User: How can a nanobody grip a helical surface where greasy side chains lie among charged and polar ones? The target is the heterocyst frequency control protein PatD from Moorena, possibly just one domain of it.

Target sequence: MLSQSHDQALREFQQALEQMYCQVDPDDVARSALQEQFQALKGLFITQIASISASDIPLDYVSRWQSLKTEIYKQIRLLENDLMLLQASRSAETAKLRQKGVCDRIQTLIQYCQGWLQQSQEQP

Starting nanobody: QVQLVESGGGMVQPGGSLRLSCAASGFTYKNYLDAWVRRAPGKGPEWVSTINSKGSGTYYADSVKGRFTISRDNAKNTLYLQMNSLKPEDTALYYCARLPFSSSGGSSSLVIYWGQGTQVTVSS

Advisor: It has to cover the nonpolar groups while leaving charges with water or a partner. All structures and binding outcomes here are computed predictions, not measurements. Numbering runs sequentially along each chain, without an antibody scheme.

At the start, the binder's CDR3 loop sets L99, F101 and L110 around target Y73, while its framework residues V37, P45, W47 and W114 lie along the target stretch from Q39 to S51.

User: What does L99D do in the first round?

Advisor: The predicted effect is strongly negative. Binder L99 rests against target Y73 and hydrogen bonds to it through the backbone, whereas the aspartate variant cannot be placed reliably. Burying a charge beside that ring is probably costly. The starting sequence remains the working design.

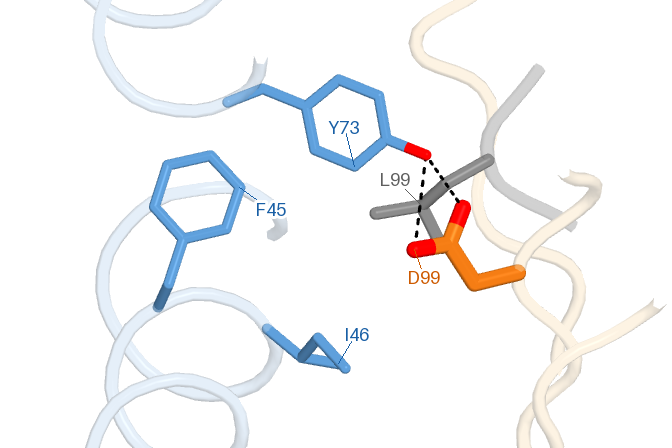
L99D is shown with target F45, I46 and Y73, with the old side chain gray, the new one orange and target residues blue. Only one of the repeated predictions is pictured each time, with dashes for its possible hydrogen bonds; some don't hold up in repeat predictions, and the text doesn't count them.

User: And L33Y, in CDR1?

Advisor: This replacement has a positive predicted effect and joins the working design. Leucine only grazes the target, while tyrosine lies against target K42, Y73, R77 and E80 and hydrogen bonds to E80. A longer side chain with a polar tip plausibly suits this charged patch.

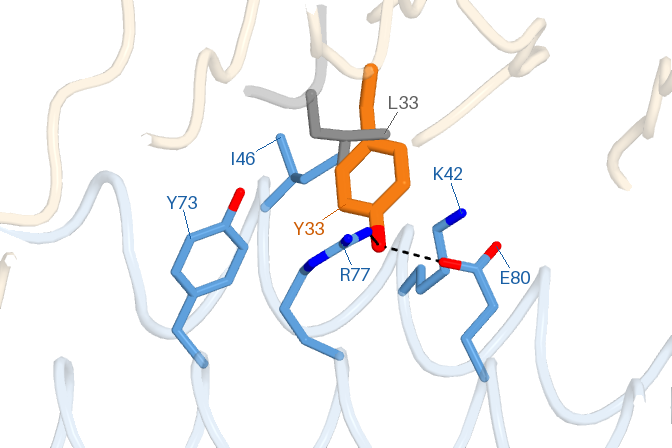
L33Y is shown with target K42, I46, Y73, R77 and E80.

User: What about P100Y in CDR3?

Advisor: The prediction is negative, so proline stays. Binder P100 brushes target Y73, and tyrosine finds no lasting contact. Neighboring F101 gains contact with target T70 and K74, so the contacts do not readily explain the decline.

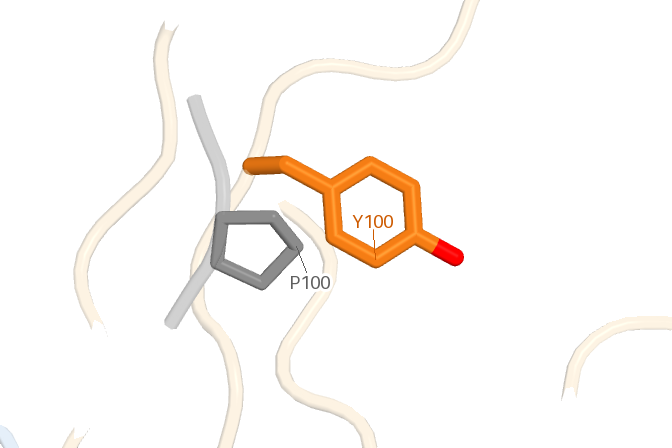
P100Y is shown in close-up.

User: Suppose Y33F, N52F and F101A come together?

Advisor: Their predicted effect is strongly negative, and none is kept. The variant has no dependable binding pose. It lacks the hydroxyl at binder position 33 that can bond to target E80, and the F101 ring that covers target Y73 and R77. Binder N52, in CDR2, has no steady contact to lose. No single replacement can be blamed.

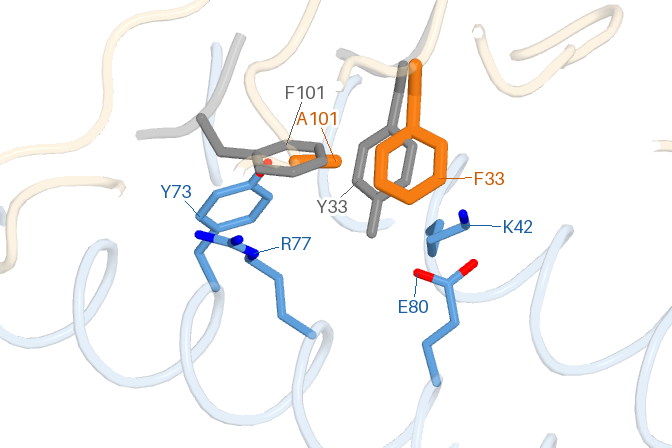
Y33F and F101A are shown with target K42, Y73, R77 and E80.

User: How does S56G in CDR2 fare?

Advisor: It comes out positive in the prediction and is carried forward. Neither serine nor glycine holds a contact with the target. Glycine may ease a turn in the loop, but that is conjecture.

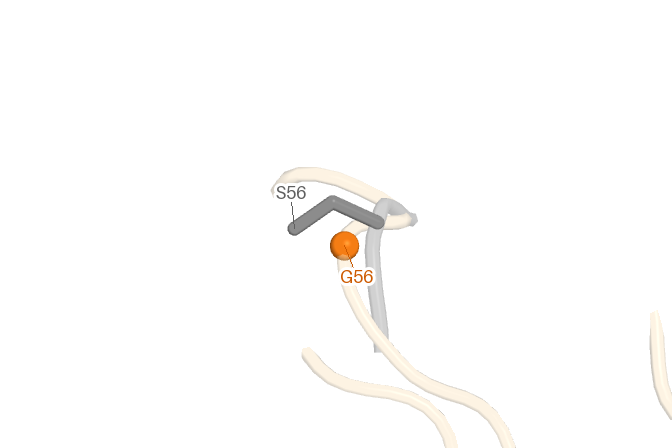
S56G is shown in close-up.

User: What follows from Y33L, P100G and S102R?

Advisor: Together they have a positive predicted effect, and all three enter the working design. The restored binder L33 meets target K42 and Y73, giving up the bond to E80. G100 and R102 make no stable contacts, but elsewhere in CDR3, L99 gains target F45 and F101 gains target T70 and K74.

Some contacts disappear, including a salt bridge from binder K65 to target E36. A better seated CDR3 may outweigh the losses, though this round cannot credit any one replacement.

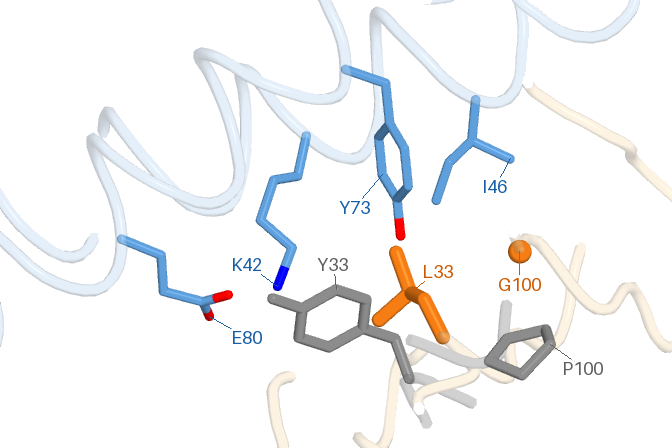
Y33L and P100G are shown with target K42, I46, Y73 and E80.

User: What does F101S do alone?

Advisor: Its predicted effect is negative, and phenylalanine is retained. The binder's ring spans target T70, Y73, K74 and R77, while serine hardly reaches Y73. New hydrogen bonds elsewhere, including binder S108 to target K74, apparently cannot make up for that broad cover.

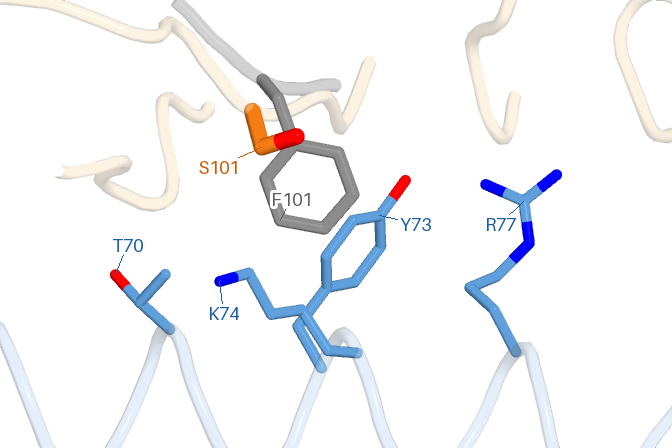
F101S is shown with target T70, Y73, K74 and R77.

User: And the combination of L33A, Y59L and S108K?

Advisor: The predicted result is sharply negative, leaving the working design unchanged. No trustworthy pose emerges. Shrinking binder L33 may forfeit contact with target K42 and Y73, and Y59L removes a CDR2 ring from target Q39. S108K could also put a positive charge near target K74. These possible costs cannot be separated.

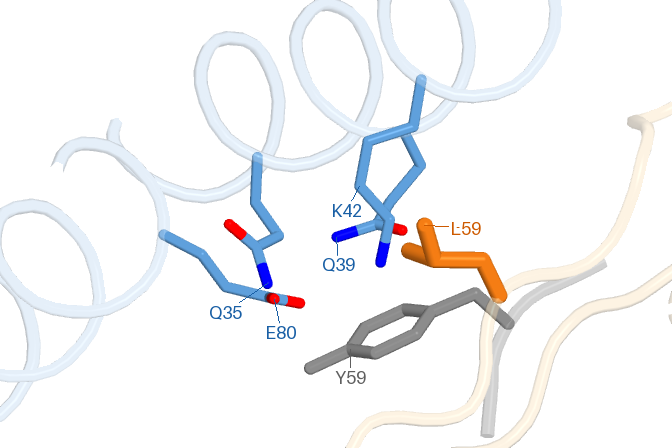
Y59L is laid onto the earlier design's pose, with target Q35, Q39, K42 and E80.

User: What happens with L99M?

Advisor: The effect is predicted to be positive, and methionine is adopted. It touches the same target residues as leucine, F45, I46 and Y73, so its flexible, unbranched chain may simply fit them better. The salt bridge from binder K65 to target E36 also returns, although binder D62 now sits near that same acid.

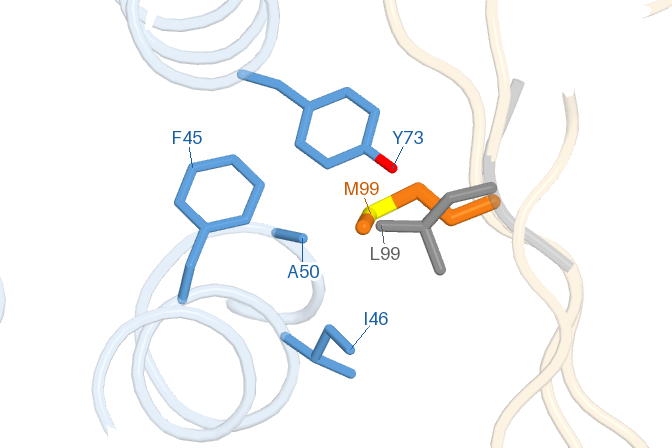
L99M is shown with target F45, I46, A50 and Y73.

User: How about Y59P, L110I and I112L in one round?

Advisor: A large negative effect is predicted, so the set is dropped. In the working design, binder Y59 hydrogen bonds to target Q35, L110 nestles among target F45, K69, T70 and Y73, and I112 meets target A50. The variant's placement is uncertain. Proline could distort the backbone, and shifted branching could spoil the CDR3 fit, but neither cause is isolated.

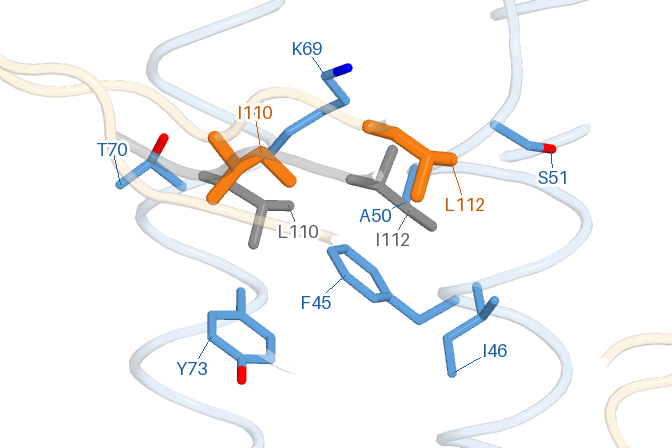
L110I and I112L are shown with target F45, I46, A50, S51, K69, T70 and Y73.

User: And Y59E by itself?

Advisor: That gives a negative predicted effect, and tyrosine stays. Glutamate still leans on target Q39, but loses the hydrogen bond to Q35 and approaches target E80, where repulsion is likely. Binder K65 also loses its salt bridge to target E36.

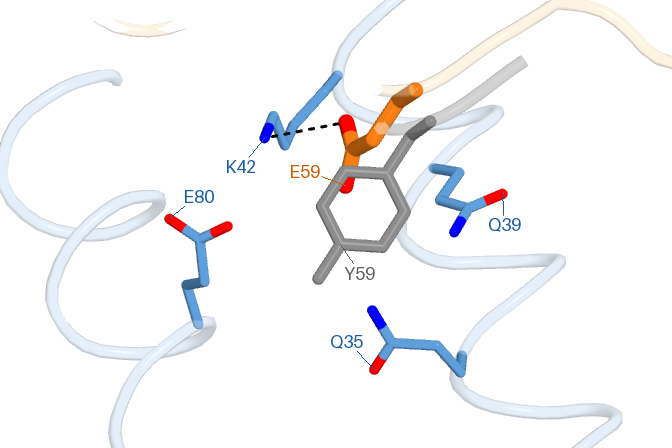
Y59E is shown with target Q35, Q39, K42 and E80.

User: What does A35M in CDR1 bring?

Advisor: The prediction is negative, so the working design keeps alanine. Binder A35 scarcely reaches target I46, and methionine makes fuller contact, but binder I112 comes off target A50. Extra bulk in one spot may displace packing nearby.

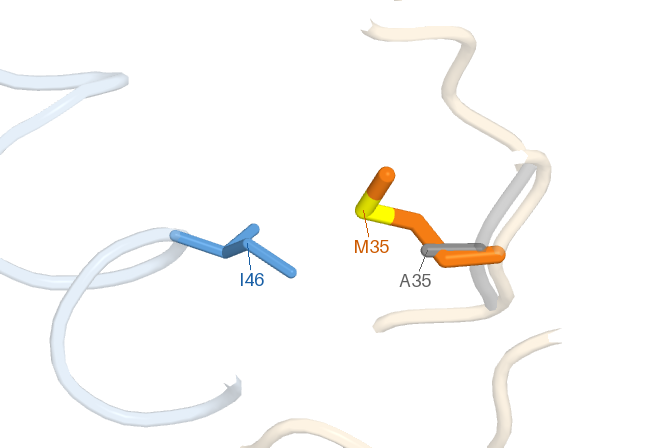
A35M is shown with target I46.

User: What about S108W in CDR3?

Advisor: Its predicted effect is strongly negative, and it is discarded. Serine skims target T70 and K74, and tryptophan only skims T70. So small a contact change does not explain the size of the drop.

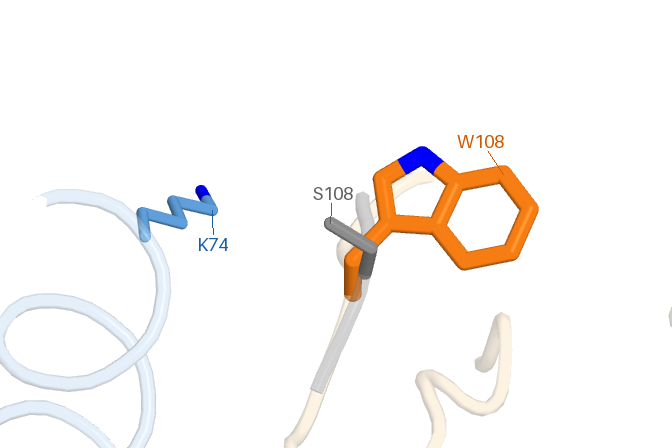
S108W is shown with target K74.

User: How does L33F turn out?

Advisor: Strongly negative in the prediction, so leucine remains. Binder L33 lightly touches target K42, I46 and Y73, whereas phenylalanine presses on K42, Y73, I76 and R77, and binder I112 loses target A50. Tyrosine is favorable here in an earlier design, so size alone is an unlikely cause. The missing hydroxyl may matter, as may the since altered CDR3.

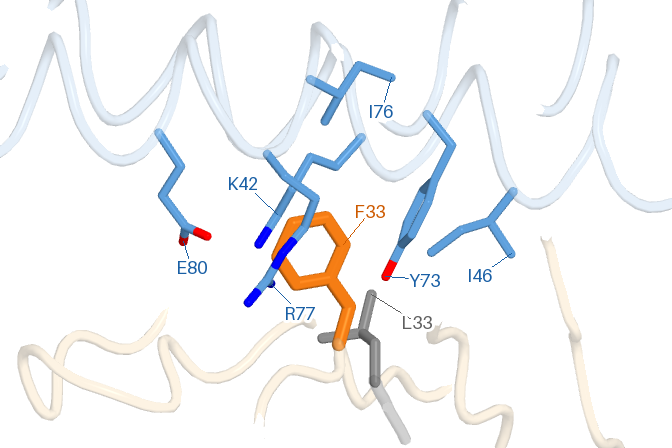
L33F is shown with target K42, I46, Y73, I76, R77 and E80.

User: And M99L with F101S and S109N?

Advisor: The combined predicted effect is heavily negative, and the working design stands. Binder L99 keeps methionine's packing partners and adds a backbone hydrogen bond to target Y73. S101 surrenders most of the ring's contact with target T70, Y73 and K74, while N109, like serine, only grazes T70. Earlier single replacements favor M99 and F101, so losing both probably contributes. The share of S109N is unknown.

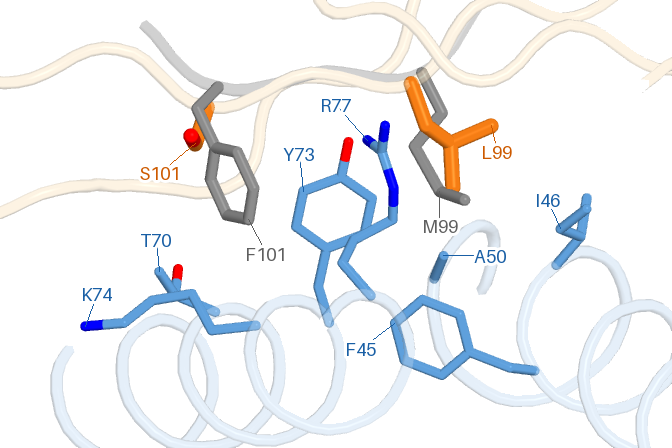
M99L and F101S are shown with target F45, I46, A50, T70, Y73, K74 and R77.

User: Which design is best overall?

Advisor: The one carrying S56G, L99M, P100G and S102R, with position 33 back at leucine. Its predicted binding is far better than the start's, and its interface is modeled with confidence.

Final nanobody: QVQLVESGGGMVQPGGSLRLSCAASGFTYKNYLDAWVRRAPGKGPEWVSTINSKGGGTYYADSVKGRFTISRDNAKNTLYLQMNSLKPEDTALYYCARMGFRSSGGSSSLVIYWGQGTQVTVSS

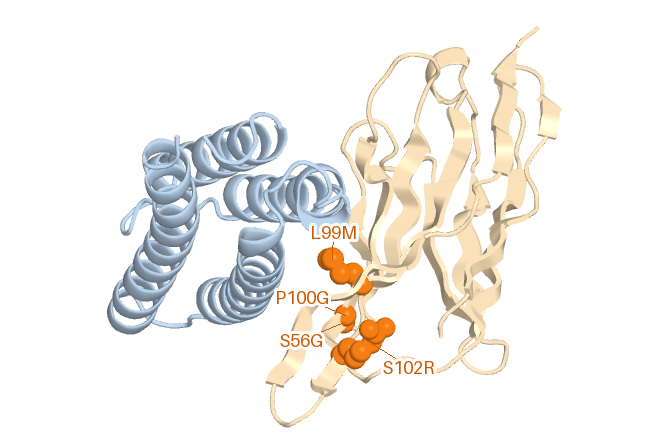
The whole final complex is shown with the target pale blue, the binder pale orange and side chains that differ from the start as orange spheres.

User: So what does this target want from a binder?

Advisor: The predictions favor a nonpolar CDR3 cluster around target Y73: flexible methionine at binder 99 against target F45 and I46, and an aromatic ring at 101 across target T70 and K74. Binder L110 and I112 extend this cluster, and framework V37, P45, W47 and W114 cover the helix from target Q39 to S51, though none of these is tested alone.

At the polar edge, the favored design has tyrosine at binder 59 by target Q35 and Q39, and K65 paired with target E36. Binder position 33 accommodates leucine or tyrosine, depending on context, and 56 favors glycine.

In the binder, the predictions argue against acids at 99 or 59, serine at 101, phenylalanine at 33, and bulky replacements at 35 or 108, even where a larger side chain adds contact.